# Side-chain replacements in a minibinder against an Oscillibacter SMI1/KNR4 family protein

The target was an SMI1/KNR4 family protein, or possibly one domain of it, from an uncultured Oscillibacter species. Its site comprised a histidine-bearing loop, the following helix, and neighbouring strands and turns, against which a 63-residue minibinder laid its second and third helices.

Target sequence: MNALDMFLEPHSEPGVTEEEFRDFEAAYGVVLPEDMKEFYRKQNGGFFREGREYFIDDDEYALPLAEFHGLTRTFHPHILTIEHMLKWQRADGFLPRHLVPFCSDQSGDSYFIEAGGGSNHWVYYIFHEEYDEFLNSFLEHPEDCRAAKSFTDFLEKIHTR

Starting binder sequence: MTREELEELFEEFLDVLEEEGLDVNDSDDAQEIQDKMVDDFTPGLSFKQRVDFFLMFRSLYRR

All structures and effects described here were predicted computationally, and binding was never measured. Each mutant was built on and compared with the baseline, the best design up to that point. Replaced residues always belong to the binder, and their contact partners to the target.

## 1. F57L

Binder Phe57, in helix 3, packed against target Pro77 and His78 and made a backbone hydrogen bond to His78. With leucine there, predicted binding was essentially unchanged, and the baseline was kept. Leu57 retained only the packing on His78, while binder Met37 gained contact with target Leu80. An aromatic ring therefore appeared dispensable at this position.

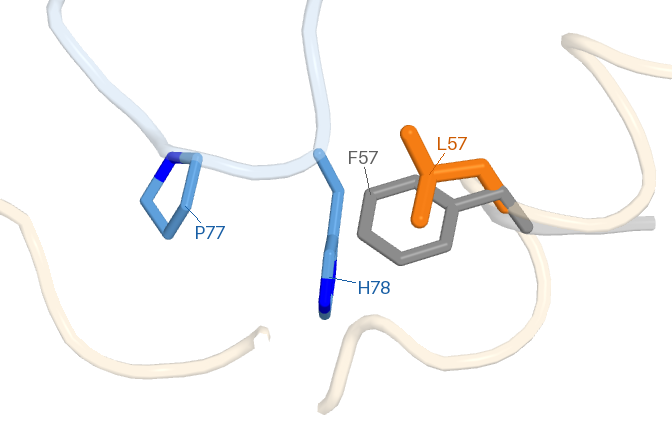
Close-up of F57L with target Pro77 and His78, showing the old side chain in gray, the new one in orange and target residues in blue. The close-ups each come from a single predicted structure, whose polar contacts are dashed; a bond that most other predictions lack is treated as absent in the text.

## 2. R50I/R58H

In helix 3, Arg50 packed on target Trp88 and hydrogen-bonded to its backbone; Arg58 formed a salt bridge with Glu67 and a hydrogen bond to the Asp105 backbone. Computed binding stayed about level, and neither replacement was adopted. Ile50 still lay against Trp88, but His58 only grazed target Phe47 and His78. A new salt bridge from binder Arg63 to target Glu9 may have offset the lost polar contacts.

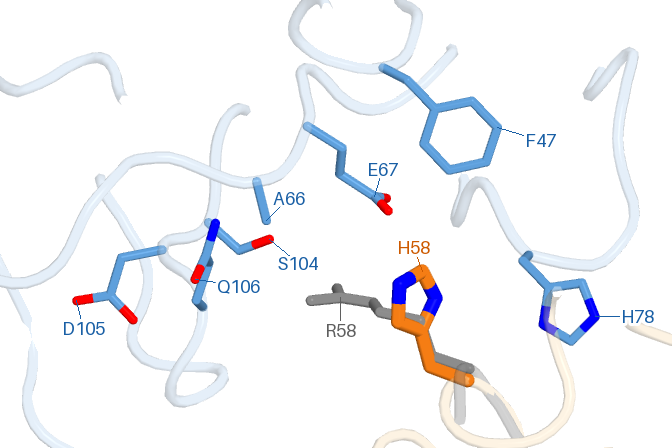
Close-up of R58H with target residues including Phe47, Glu67, His78 and Asp105.

## 3. D52L/F54H

Asp52, in helix 3, hydrogen-bonded to target His128 and sat near the like-charged Glu129, while Phe54 packed against His78, Leu80 and Trp88. Predicted binding was weaker, and the mutant was set aside. The model could not place this binder reliably, so no new contacts could be assigned and neither replacement could be singled out.

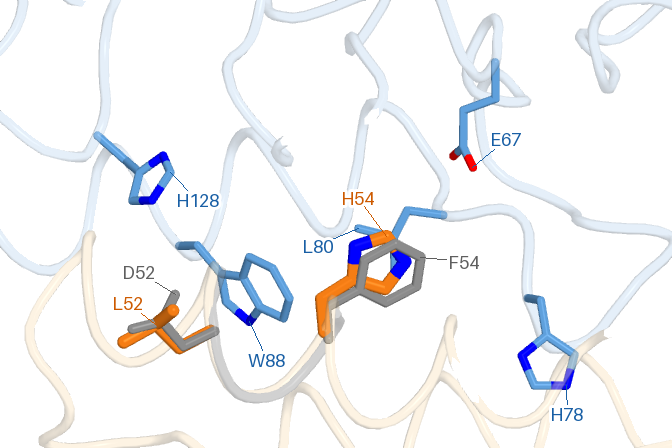
Close-up of D52L/F54H with target Glu67, His78, Leu80, Trp88 and His128.

## 4. F47Y

Binder Phe47, near the start of helix 3, rested on target His128 and Tyr131, and its backbone hydrogen-bonded to Asp92. Computed binding went up, making this mutant the baseline. Tyr47 kept both packing partners but lacked the backbone bond, so the contacts did not explain the gain. A ring bearing a hydroxyl may simply have suited these partly polar aromatic neighbours.

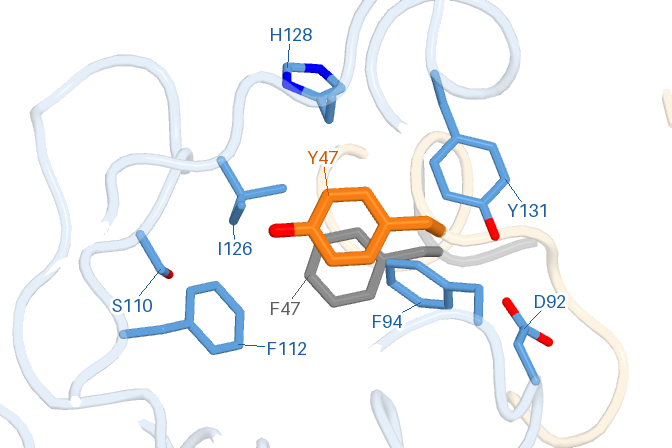
Close-up of F47Y with target residues including Asp92, Phe94, His128 and Tyr131.

## 5. F57N/R63L

Phe57 lay against target Pro77 and His78. The binder's C-terminal Arg63 packed on target Phe47 and Glu50, formed a salt bridge with the latter and hydrogen-bonded to the Phe48 backbone. The pair was computed to be unfavorable and was dropped. Asn57 exchanged packing for hydrogen bonds to His78, and Leu63 kept only contact with Glu50. Reduced packing, the missing charge or both may have been responsible.

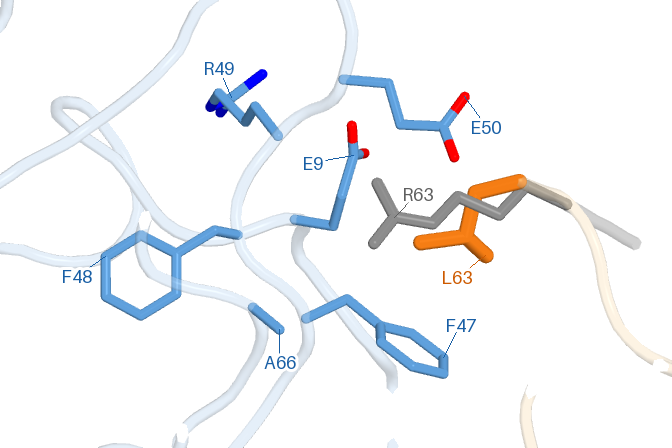
Close-up of R63L with target residues including Phe47, Phe48 and Glu50.

## 6. N25M/Y47L

Asn25, in the loop before helix 2, only brushed target Pro77 and His78, whereas Tyr47 packed on His128 and Tyr131. Computed binding went down, leaving the baseline in place. Met25 scarcely reached His78, and Leu47 retained both partners, although leucine offers no flat face to aromatic rings. Binder Gln34 also lost contacts with target Thr74 and His76. The cause could not be assigned to either replacement.

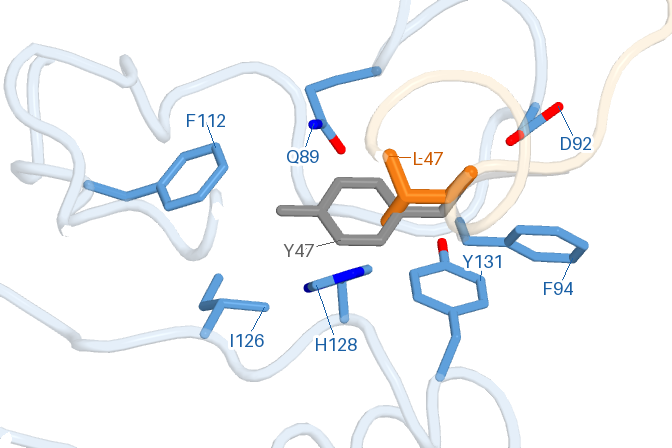
Close-up of Y47L with target residues including Phe94, Ile126, His128 and Tyr131.

## 7. S27E/F54L

Ser27, in helix 2, made marginal contact with target Pro77, and Phe54 packed on Leu80 and Trp88. Predicted binding was stronger, and both replacements were carried forward. Leu54 kept the same partners, suggesting that an aliphatic chain could serve there. However, Glu27 approached the like-charged target Glu13, and binder Gln34 and Arg58 each lost a hydrogen bond, so the contacts gave no clear reason for the improvement.

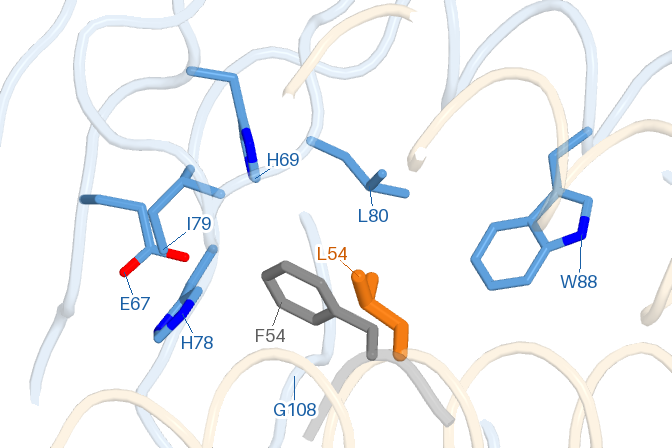
Close-up of F54L with target residues including His78, Leu80, Trp88 and Gly108.

## 8. V38L/F57L

Val38, in helix 2, sat against His84 and Trp88 of the target helix, and Phe57 against Pro77 and His78. Predicted binding was much weaker, and the mutant was discarded. Leu38 kept its partners and Leu57 still engaged His78, but binder Asn25 and Tyr61 lost their hydrogen bonds to that histidine. Because F57L alone had been neutral on an earlier baseline, the extra bulk of Leu38 was the likelier cause.

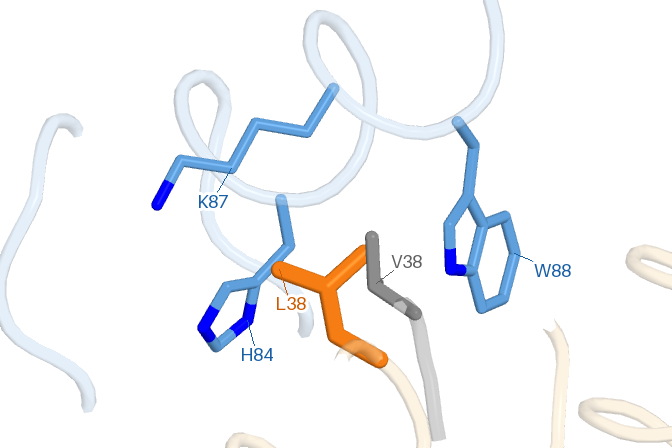
Close-up of V38L with target His84, Lys87 and Trp88.

## 9. A30M

Ala30, in helix 2, packed against Pro77 of the target loop. Methionine was computed to be unfavorable here, so alanine was retained. Met30 touched Thr74 as well as Pro77, yet the added contact brought no benefit. The helix probably approached the loop too closely to accommodate a long side chain comfortably.

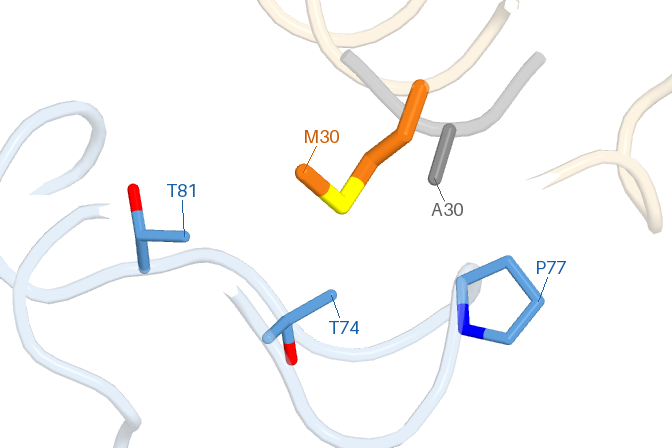
Close-up of A30M with target Thr74, Pro77 and Thr81.

## 10. K48L/L60N

In helix 3, Lys48 packed on target His128 and Glu129 and formed a salt bridge with the glutamate; Leu60 lay at the fringe of His78. Computed binding fell, and the baseline stood. Leu48 touched only His128, Asn60 had no stable partner, and binder Tyr61 came away from target Phe47 and His76. Loss of the charge pair was a plausible cause, though the effect of Asn60 was not separated.

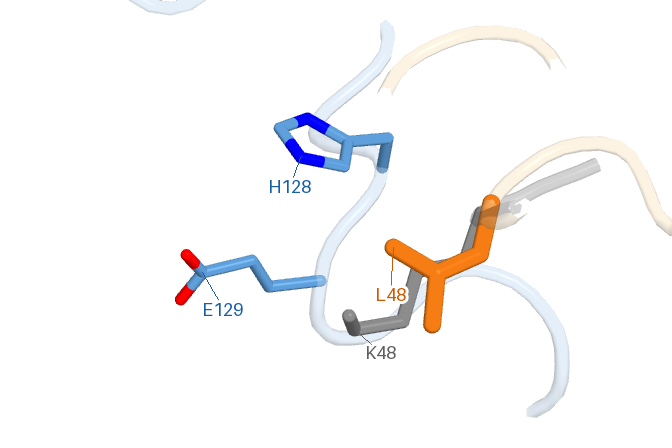
Close-up of K48L with target His128 and Glu129.

## 11. N25F/D52H

In this baseline, Asn25 hydrogen-bonded to target His78, and Asp52 lay near the like-charged Glu129. Together the replacements gave weaker predicted binding and were not kept. Phe25 packed on His78 without the hydrogen bond, while His52 made only faint contact with His128 and Glu129. Any relief of charge repulsion apparently failed to make up for what the two native polar side chains had provided.

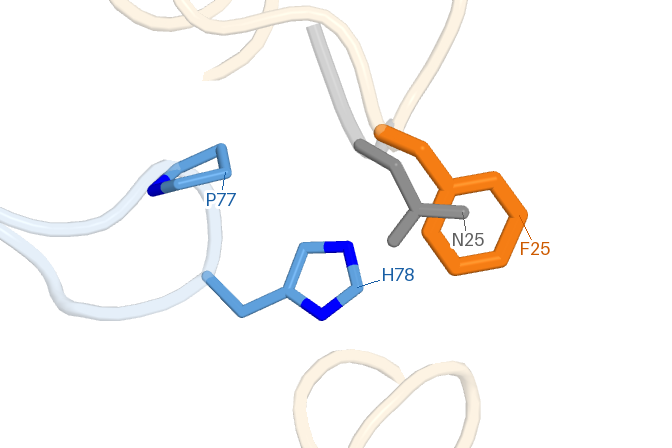
Close-up of N25F with target Pro77 and His78.

## 12. R50K/F57Y

Arg50 packed on target Trp88 and Phe94, hydrogen-bonded to the Trp88 backbone and formed a salt bridge with Asp92. Phe57 rested on Pro77 and His78. This combination was computed to be favorable and became the baseline. Lys50 preserved all of the arginine's contacts, while Tyr57 packed on His78 and hydrogen-bonded to the Pro77 backbone, presumably through its hydroxyl. Binder Val38 also reached target Lys87, and the Gly44 backbone bonded to Asp92. The added polar contacts may have helped, but neither replacement was tested alone.

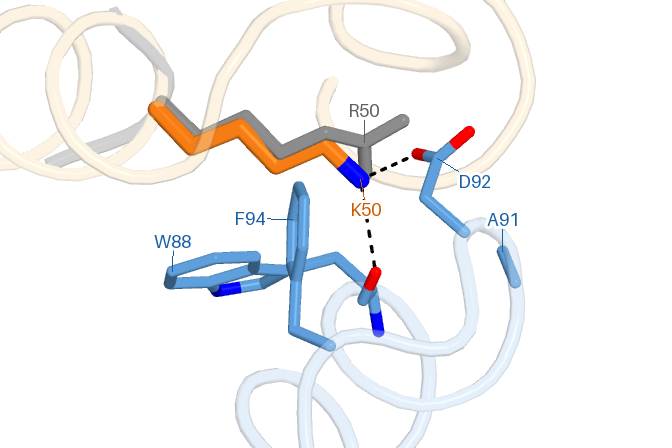
Close-up of R50K with target Trp88, Ala91, Asp92 and Phe94.

## 13. L54K/L60M

Leu54 packed against target Leu80 and Trp88, and Leu60 against His78. Computed binding rose, and both replacements entered the baseline. Lys54 packed on Leu80, Met85 and Gly108 and hydrogen-bonded to Ser104, Ser110 and the Gly108 backbone; Met60 hardly touched His78. Lysine probably suited the site because its hydrocarbon stem could cross the nonpolar residues and deliver an amine to the oxygens beyond, although a contribution from Met60 was not excluded.

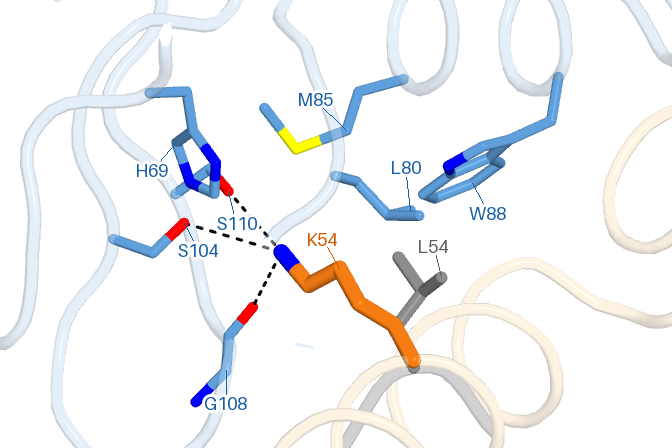
Close-up of L54K with target residues including Leu80, Met85, Ser104, Gly108 and Ser110.

## 14. D52Y/R58M

Asp52 now made only slight contact with target His128, while Arg58 packed on Glu67 and Ile79 and formed a salt bridge with Glu67. Computed binding dropped sharply, and the mutant was abandoned. Tyr52 found no consistent partner, and Met58 kept only Ile79. The lost salt bridge may have mattered, but mutant 2 had tolerated its loss, whereas every mutant lacking Asp52 had weaker predicted binding. Either replacement could have contributed.

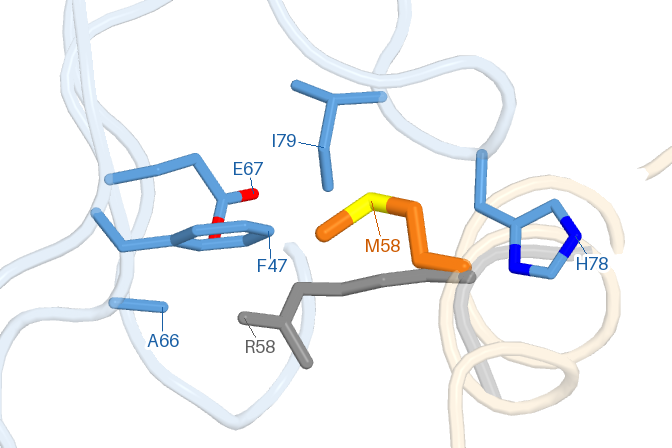
Close-up of R58M with target residues including Glu67, His78 and Ile79.

## 15. A30I/K48Y

Ala30 touched target Pro77, and Lys48 lay along His128 and Glu129, pairing with the acid. The double replacement was computed to be strongly unfavorable and was not pursued. Ile30 reached Thr74 as well as Pro77. Tyr48 packed on His128, Tyr131 and Asp132 and bonded to the Tyr131 backbone, but lost Glu129. Consistent with mutants 9 and 10, broader contact seemed not to repay crowding at position 30 or removal of the charge at 48.

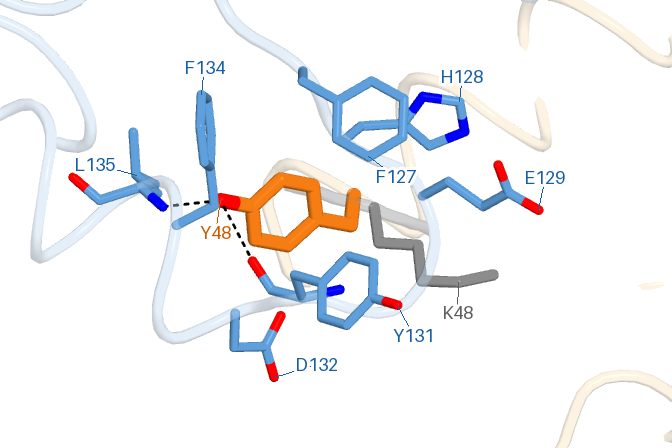
Close-up of K48Y with target residues including His128, Glu129, Tyr131 and Asp132.

## 16. D26Y/Q34F

The loop residue Asp26 skimmed target Pro77. Gln34, in helix 2, hydrogen-bonded to His84 and the backbones of Pro77, Ile79 and Thr81, and packed on Leu80 and His84. Predicted binding was far weaker, so the baseline was retained. Neither new ring held a stable target contact, and binder Val24 and Asn25 lost their bonds to target His78. Removal of the glutamine was the likelier cause, since a phenyl ring cannot replace an amide's hydrogen bonds.

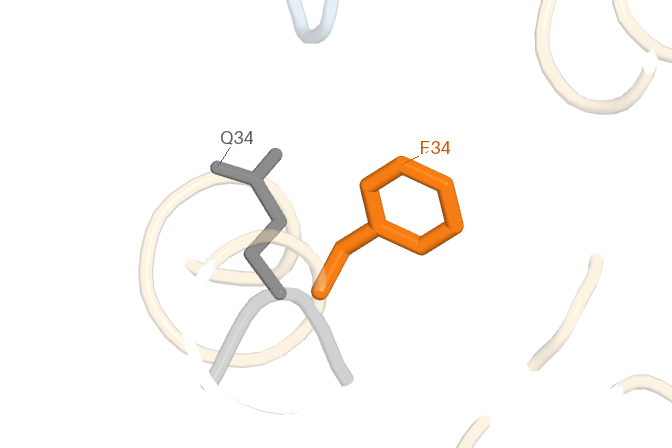
Close-up of Q34F, with the previous binder superimposed on the new pose and no target residues drawn.

## 17. Y47L/R63K

By this stage Tyr47 packed against target Trp88, Phe94, Ile126, His128 and Tyr131, whereas Arg63 only grazed Glu50. Computed binding went down steeply, and neither replacement was kept. Leu47 touched Tyr131 alone, Lys63 had no steady partner, and binder Lys50 lost target Phe94. Leucine probably underfilled this largely aromatic pocket, in keeping with mutant 6, although it was never tested alone.

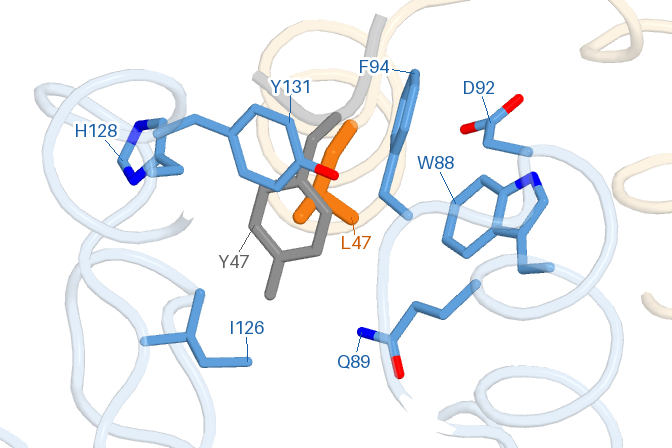
Close-up of Y47L with target residues including Trp88, Phe94, Ile126, His128 and Tyr131.

## Final design and preferences of the target

The best design was mutant 13, which differed from the start by S27E/F47Y/R50K/F54K/F57Y/L60M. Its predicted binding was much stronger than that of the starting binder, and its interface was modelled with confidence.

Final binder sequence: MTREELEELFEEFLDVLEEEGLDVNDEDDAQEIQDKMVDDFTPGLSYKQKVDFKLMYRSMYRR

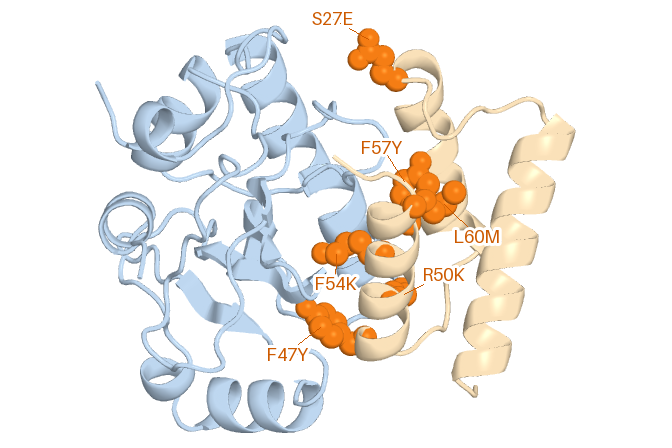
The final complex, with the target in pale blue, the binder in pale orange and side chains that differ from the start as orange spheres.

On binder helix 3, the predictions favored side chains combining a packing surface with a polar tip. These were tyrosine at 47 in the pocket around target His128 and Tyr131, lysine at 54 reaching Ser104 and Ser110, and tyrosine at 57 beside Pro77 and His78; only the first gain was isolated. Binder Lys48, Lys50 and Arg58 complemented target Glu129, Asp92 and Glu67, although one mutant tolerated losing the arginines at 50 and 58.

On helix 2 and the preceding loop, the predictions favored retaining small or hydrogen-bonding residues: Asn25 beside target His78, Ala30 against Pro77, Gln34 along the loop backbone, and Val38 against His84 and Trp88. They argued against added bulk at binder positions 30 and 38, leucine at 47, and removal of Asn25, Gln34, Lys48 or Asp52. Apart from A30M, these cautions rested on paired replacements and were correspondingly less certain.